# Reading a Helical Docking Site on an ArsR Family Regulator

What stands out on this patch of the target? A methionine, greasy and flexible, sits among charged neighbors. The target is an ArsR family transcriptional regulator from Gammaproteobacteria, and the sequence shown may be only one domain of it. The binder is a small helical protein of 94 residues. Every structure here is a model, and every verdict on binding is a prediction drawn from the modelled interface, not a measurement.

Target sequence: MSMKILSAKDKEILEVLQNDADITNAELAKQIGLSQSAALGRVKNLKNDGLIHGIYAKLDANQLGYSLHVFVYIKLSNQAKETLSYLEGAVKMNSRVQDCFRMTGDYDYALRLLLQETVDLEYFLTHELSRIPHIASIRTEVAMKCIKQDTSLAL

Starting design, the first parent sequence: MREEARKYKERFYEIMEEEYPDKELLRELIREMKEVLPSESPLVQELFVMLDGLYEAVALDLGLTRYRLEKMGRYISEQFDEVEEEFKRAEEAQ

That methionine is the target's M93. Around it lie the small residues G89 and A90, the charged K81, E82, E88, K92 and R131, and also S85 and Y86, all in helices. In the starting model, the binder's helix 3 supplies most of the contacts, and its helix 4 adds more around M93 and K92.

## The middle of helix 3

What happens when M50W and E56R are made together?

In the binder's helix 3, M50 packs against the target's G89, K92 and M93, while E56 forms a salt bridge with the target's R131. The double mutant is far less likely to bind, by the model, so the starting design remains the parent sequence. Neither new residue has a pose that can be trusted, so its contacts can't be read. One likely problem is charge, since R56 would face another arginine, but the pair doesn't show which edit matters more.

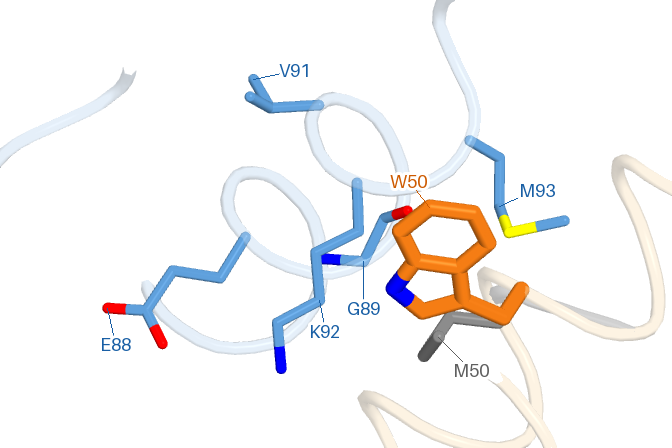
M50W in orange over the old side chain in gray, laid onto the earlier design's pose, with the target's E88, G89, V91, K92 and M93 in blue. Only one of the repeated predictions is pictured each time, with dashes for its possible hydrogen bonds; a bond that most other predictions lack is treated as absent in the text.

What does E46Q change, one helical turn before M50?

The binder's E46 packs on the target's S85, E88, G89 and K92. It has a salt bridge with K92, but its negative charge also sits close to that of E88. Predicted affinity rises with this edit, and the mutant becomes the new parent sequence. Q46 still packs on S85, E88 and G89, and it trades the salt bridge for a hydrogen bond to K92. A probable reason is that neutral glutamine no longer repels E88.

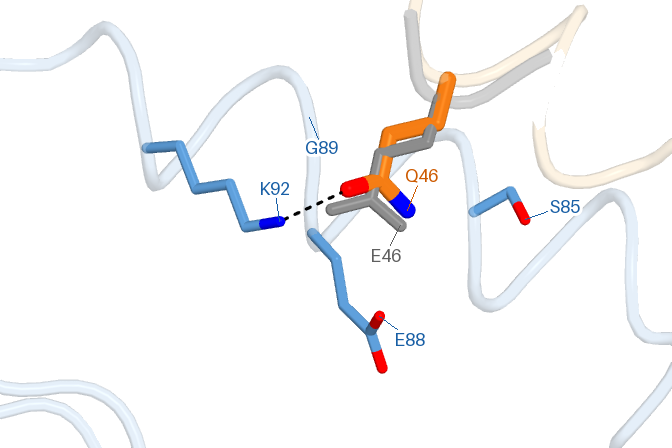
E46Q, with the target's S85, E88, G89 and K92.

How does the site respond to M50I, a change from one greasy side chain to another?

M50 still packs on the target's G89, K92 and M93 in the parent sequence. Computed binding goes down sharply, and the edit is dropped. The model offers no reliable placement for I50, so the contacts can't explain the loss. Isoleucine is shorter than methionine and branched, which may leave it a poor substitute here.

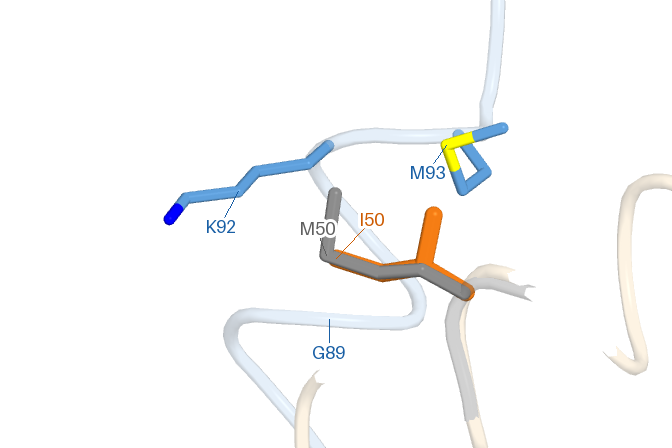
M50I, laid onto the earlier design's pose, with the target's G89, K92 and M93.

## Around the target's methionine

What if M72, on the binder's helix 4, is cut back by M72A?

M72 packs on the target's M93, approaching it from a different helix than M50 does. The edit is expected to hurt, and the parent sequence stays as it was. A72 has only a faint contact left with M93. The likely reason is size: alanine offers much less greasy surface than methionine.

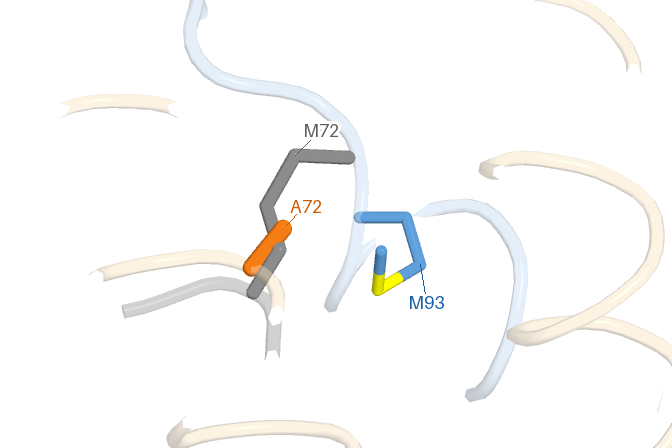
M72A, with the target's M93.

Can a polar side chain of similar length stand in at position 50, as in M50Q?

The residue being replaced packs on the target's G89, K92 and M93. The mutant is predicted to be strongly deleterious, so M50 is kept. This time the new residue can be seen: Q50 packs on G89 and M93 but loses K92, while the binder's Y75 picks up packing on K92. That compensation is evidently not enough in the model. Glutamine's polarity probably suits the greasy M93 less well than methionine does.

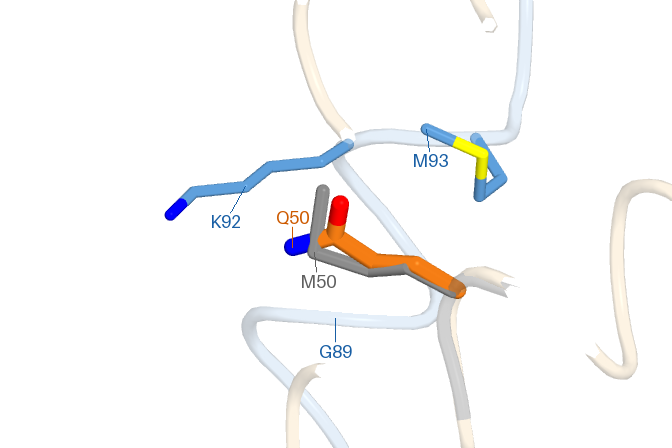
M50Q, with the target's G89, K92 and M93.

What do V49F and S77A do as a pair?

V49, on helix 3, packs on the target's Y86, G89 and A90. S77, on helix 4, has no steady contact with the target. By the model, this mutant is far less likely to bind, and the parent sequence doesn't change. Neither F49 nor A77 is placed with confidence, so the contacts leave the result unexplained. Phenylalanine may simply be too large beside G89 and A90, though the two edits are not separated.

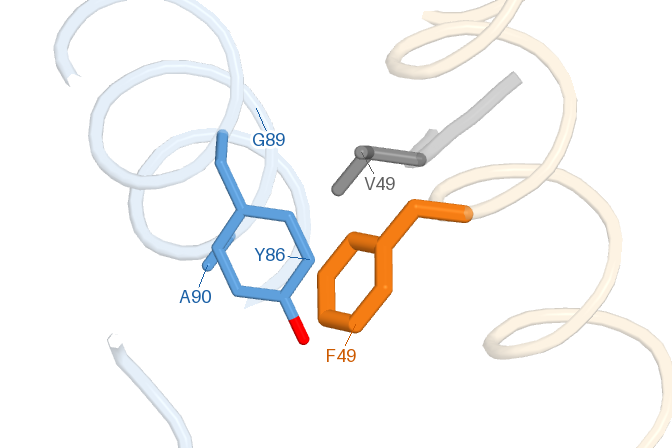
V49F, with the target's Y86, G89 and A90.

## The start of helix 3 and its partners

What follows from P42A combined with Q79V?

P42, near the start of the binder's helix 3, packs on the target's K81, and its backbone hydrogen-bonds to S85. Q79, on helix 4, makes only marginal contact with K92 in this parent sequence. Together the edits are predicted to be beneficial, and both are carried forward. A42 keeps the packing and the backbone hydrogen bond, and V79 stays marginal. The visible gain is at Q46, whose side chain now hydrogen-bonds to the backbone of the target's S85. That bond may contribute, but neither edit can be credited alone.

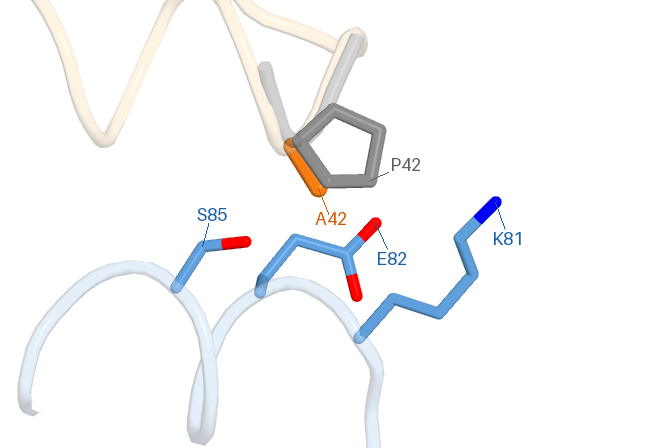
P42A, with the target's K81, E82 and S85.

How do Y75M and I76V, neighbors on helix 4, behave together?

Y75 only grazes the target's K92 in the parent sequence, while I76 packs on M93. Predicted affinity falls, and neither edit is kept. Yet M75 now packs on K92, and V76 still packs on M93, so the listed contacts don't account for the drop. Valine's smaller size might weaken the packing at position 76, but this pair can't show it.

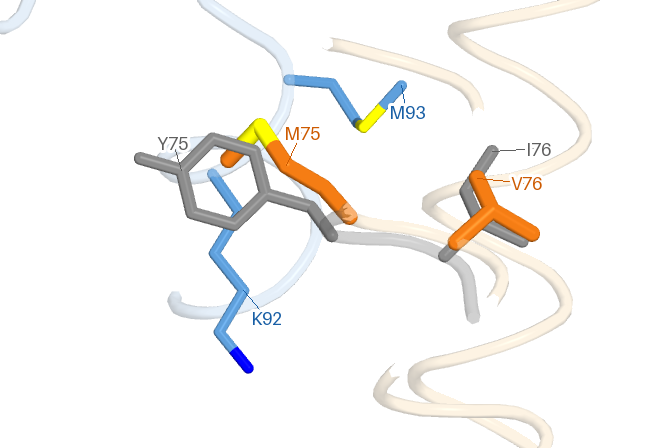
Y75M and I76V, with the target's K92 and M93.

What if position 46 takes its glutamate back, through Q46E, alongside L43I?

Q46 packs on the target's S85 and G89, hydrogen-bonds to K92, and reaches the backbone of S85 with its side chain. L43 has only slight contact with S85. Computed binding drops a long way, so the parent sequence keeps both residues. E46 regains its salt bridge with K92 but loses the hydrogen bond to S85's backbone and again sits near E88. I43 touches the target as little as L43 did. The renewed like charge beside E88 is a plausible cause, with L43I's share unknown.

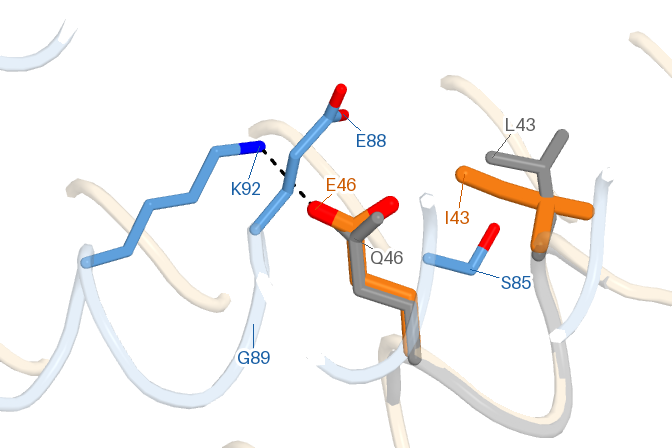
Q46E and L43I, with the target's S85, E88, G89 and K92.

What does a smaller residue do at position 49, when V49A is joined by A90E on the binder?

V49 packs on the target's Y86, G89 and A90. The binder's own A90, not to be confused with the target's, has no steady contact across the interface. This mutant is less likely to bind, by the model, and it isn't carried forward. A49 still packs on the same three residues, and E90 remains without a steady contact. Elsewhere, D52 gains a hydrogen bond to Y86 and Y75 packs on M93, but both A42's backbone bond to S85 and Q46's bond to the S85 backbone disappear. Alanine's smaller surface may matter, though A90E could contribute too.

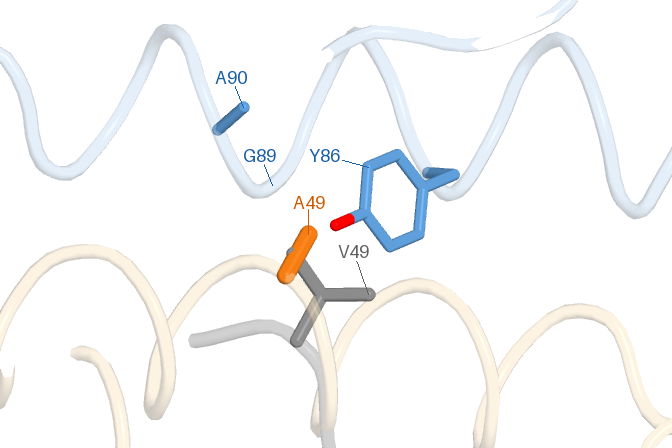
V49A, with the target's Y86, G89 and A90.

And if Q46 becomes a proline, through Q46P?

Q46 packs on the target's S85 and G89 and hydrogen-bonds to both K92 and the backbone of S85. The edit is expected to hurt badly, and the parent sequence retains its glutamine. P46 packs on S85 alone, and A42 loses its backbone hydrogen bond to S85 as well. Proline's side chain has no polar group to replace glutamine's hydrogen bonds, which probably explains part of the loss.

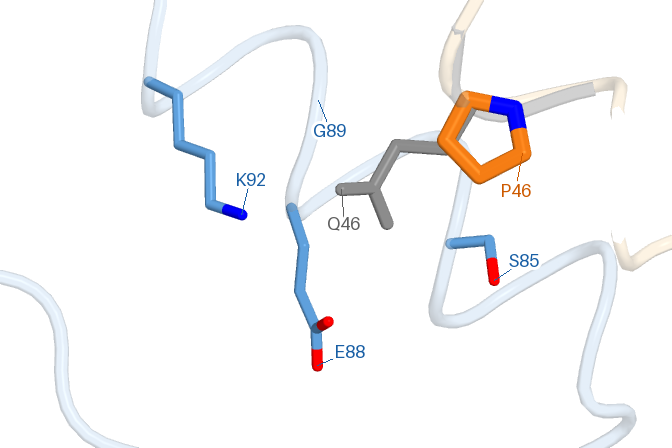
Q46P, with the target's S85, E88, G89 and K92.

## From the center to the edges

What comes of M50Q when E56Y is made with it?

M50 packs on the target's G89, K92 and M93, and E56 holds its salt bridge with R131. The double mutant is predicted to be strongly deleterious, and both original residues stay. The model doesn't place either new side chain reliably. M50Q had already lowered computed binding sharply by itself in an earlier parent sequence, so polarity at position 50 is again a likely cause. The effect of E56Y remains unresolved.

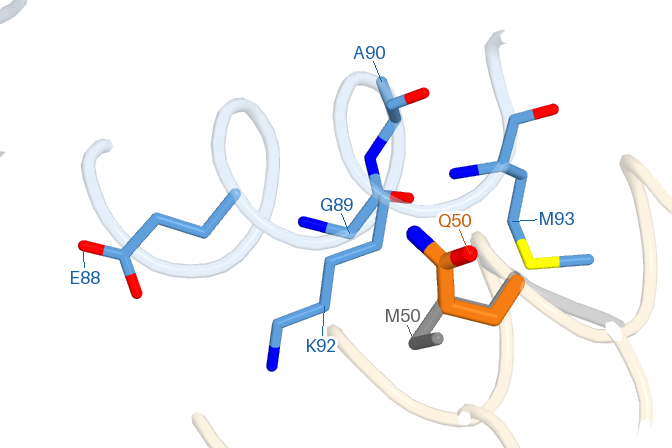
M50Q, laid onto the earlier design's pose, with the target's E88, G89, A90, K92 and M93.

Do E40K and L54I matter, where the binder only skims the target?

E40 lies in a loop and has a faint contact with the target's E82. L54, on helix 3, comes just as lightly against M93. The pair is predicted to be neutral, with computed binding about the same, and the parent sequence is left unchanged. K40 and I54 keep those same slight contacts. Swapping the charge near E82 might have been expected to count, but the contact is probably too weak for that to show.

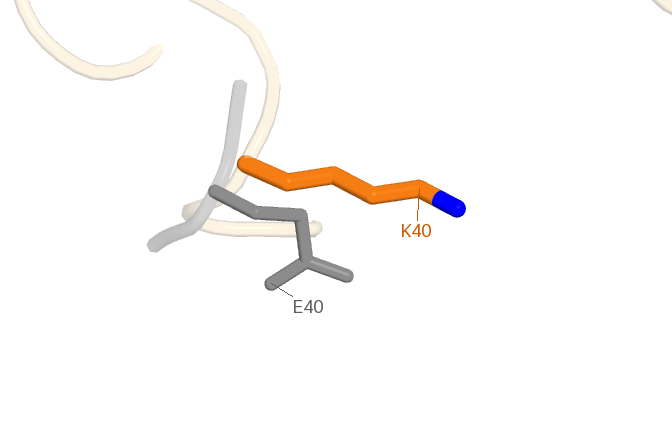
E40K, with no target residue close enough to be drawn.

What does a large aromatic residue do at position 42, when A42Y is paired with I76M?

A42 packs on the target's K81, and its backbone hydrogen-bonds to S85; I76 packs on M93. Predicted affinity falls steeply, and the edits are set aside. Y42 gains contacts, packing on K81, L84 and S85 and hydrogen-bonding to E88, while its backbone bond to S85 survives. M76 still packs on M93. Q46, however, turns to E88 and K92, losing its packing on S85 and G89 and its bond to the S85 backbone. Tyrosine's bulk may disturb Q46, although I76M is not ruled out.

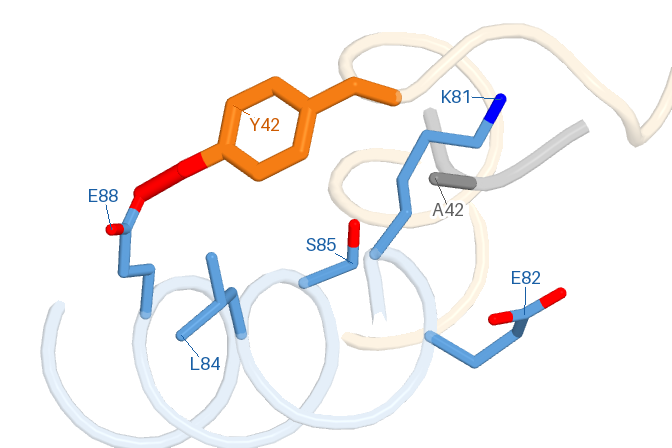
A42Y, with the target's K81, E82, L84, S85 and E88.

What do G53Y and S77D bring to two positions that start without steady target contacts?

G53 is on helix 3, between V49 and E56, and S77 is on helix 4. Neither has a lasting contact with the target in the parent sequence. Computed binding goes up, and the double mutant becomes the new parent sequence. Y53 packs on the target's A90, M93 and R131, while D77 still has no steady contact. V49 gives up its packing on G89. The broad aromatic side chain of Y53 probably adds useful surface where glycine had none, but S77D's part isn't isolated.

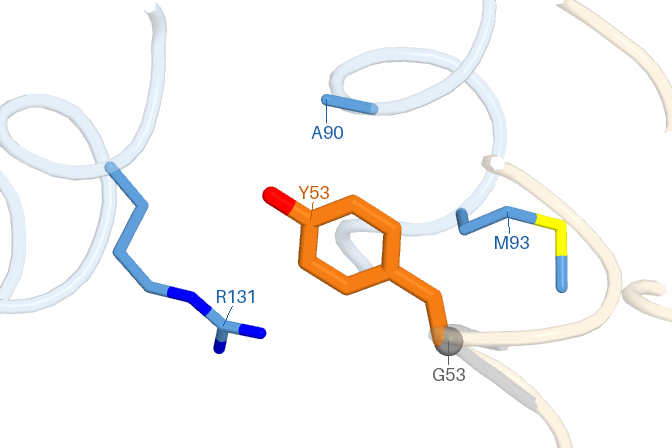
G53Y, with the target's A90, M93 and R131.

## The loop before helix 4

Can an edit away from the interface matter, such as L64P?

L64 sits in a loop and has no steady contact with the target. The mutant is far less likely to bind, by the model, and L64 is retained. P64 doesn't touch the target either, but the whole pose shifts. No direct contact explains this. Proline's rigidity may alter how the binder holds its shape.

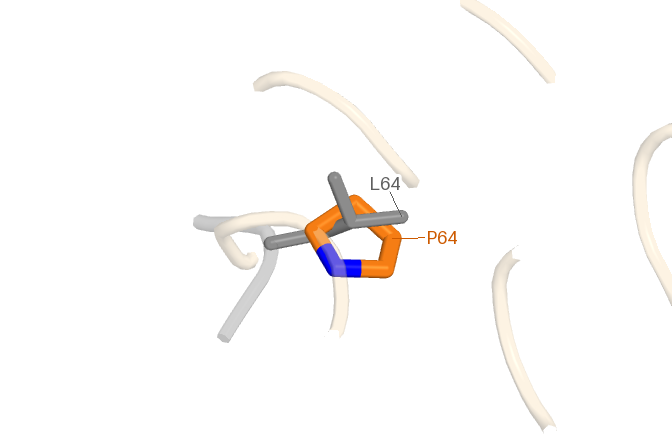
L64P, with no target residue close enough to be drawn.

What happens when L64P is joined by R68Q, at the start of helix 4?

Neither L64 nor R68 has a steady target contact in the parent sequence. Together the edits are expected to hurt severely, and neither is kept. P64 remains without contact, while Q68 packs on the target's M93. E40's backbone gains a hydrogen bond to K81, Q45 gains one to S85, and Q46 gains one to E88. Against that, Q46 loses its bond to the S85 backbone and I76 loses its packing on M93. L64P is damaging alone in the model, so it's the likelier cause; R68Q has no separate test.

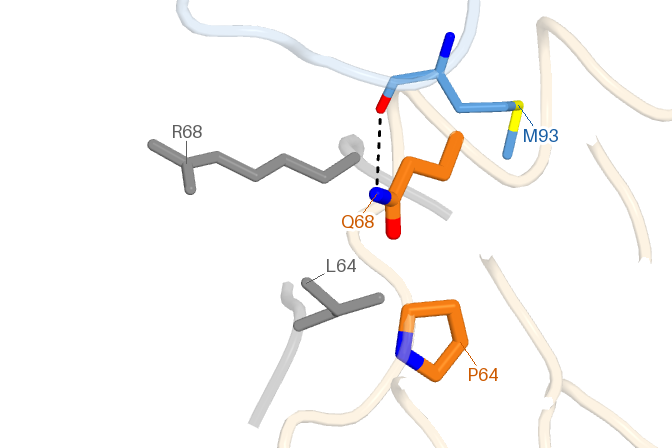
R68Q and L64P, with the old binder laid onto the new pose and the target's M93.

## The whole interface

Which sequence stands at the end? The best is the mutant that added G53Y and S77D to the earlier E46Q, P42A and Q79V. Its computed binding is far better than the starting design's, and the model is confident in its interface.

Final design: MREEARKYKERFYEIMEEEYPDKELLRELIREMKEVLPSESALVQQLFVMLDYLYEAVALDLGLTRYRLEKMGRYIDEVFDEVEEEFKRAEEAQ

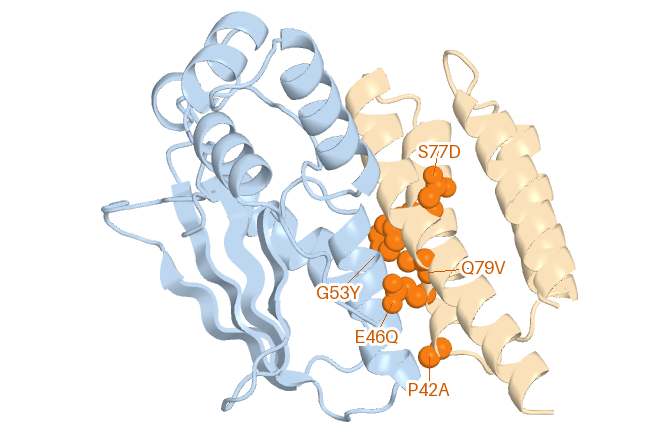
The whole final complex, with the target in pale blue, the binder in pale orange, and the side chains that differ from the start as orange spheres.

What does this target want from a binder? The predictions favor a greasy center around the target's M93. M50 is the firmest requirement: isoleucine and glutamine each lower computed binding sharply when tested alone, and the tryptophan and second glutamine tests, each with another edit, agree. M72 also needs its bulk, since alanine is worse. I76 packs there too, but its replacements were tested only in pairs.

Beside that center, position 46 favors a neutral side chain that can hydrogen-bond to K92 and S85. Glutamate's salt bridge doesn't make up for its charge near E88, while proline fares badly. V49 suits the small surface by A90, and both larger and smaller replacements fare worse, though always alongside another edit. At position 42, small alanine is compatible with improvement and tyrosine with loss, again in pairs.

Toward R131, the predictions favor tyrosine at position 53, with some doubt about S77D's share, and support keeping E56 for its salt bridge. Replacements at E56 were never tried without a change at M50. The main things to avoid are polarity at position 50, negative charge at 46, and proline at 46 or in the loop at 64, where no target contact warns of the damage.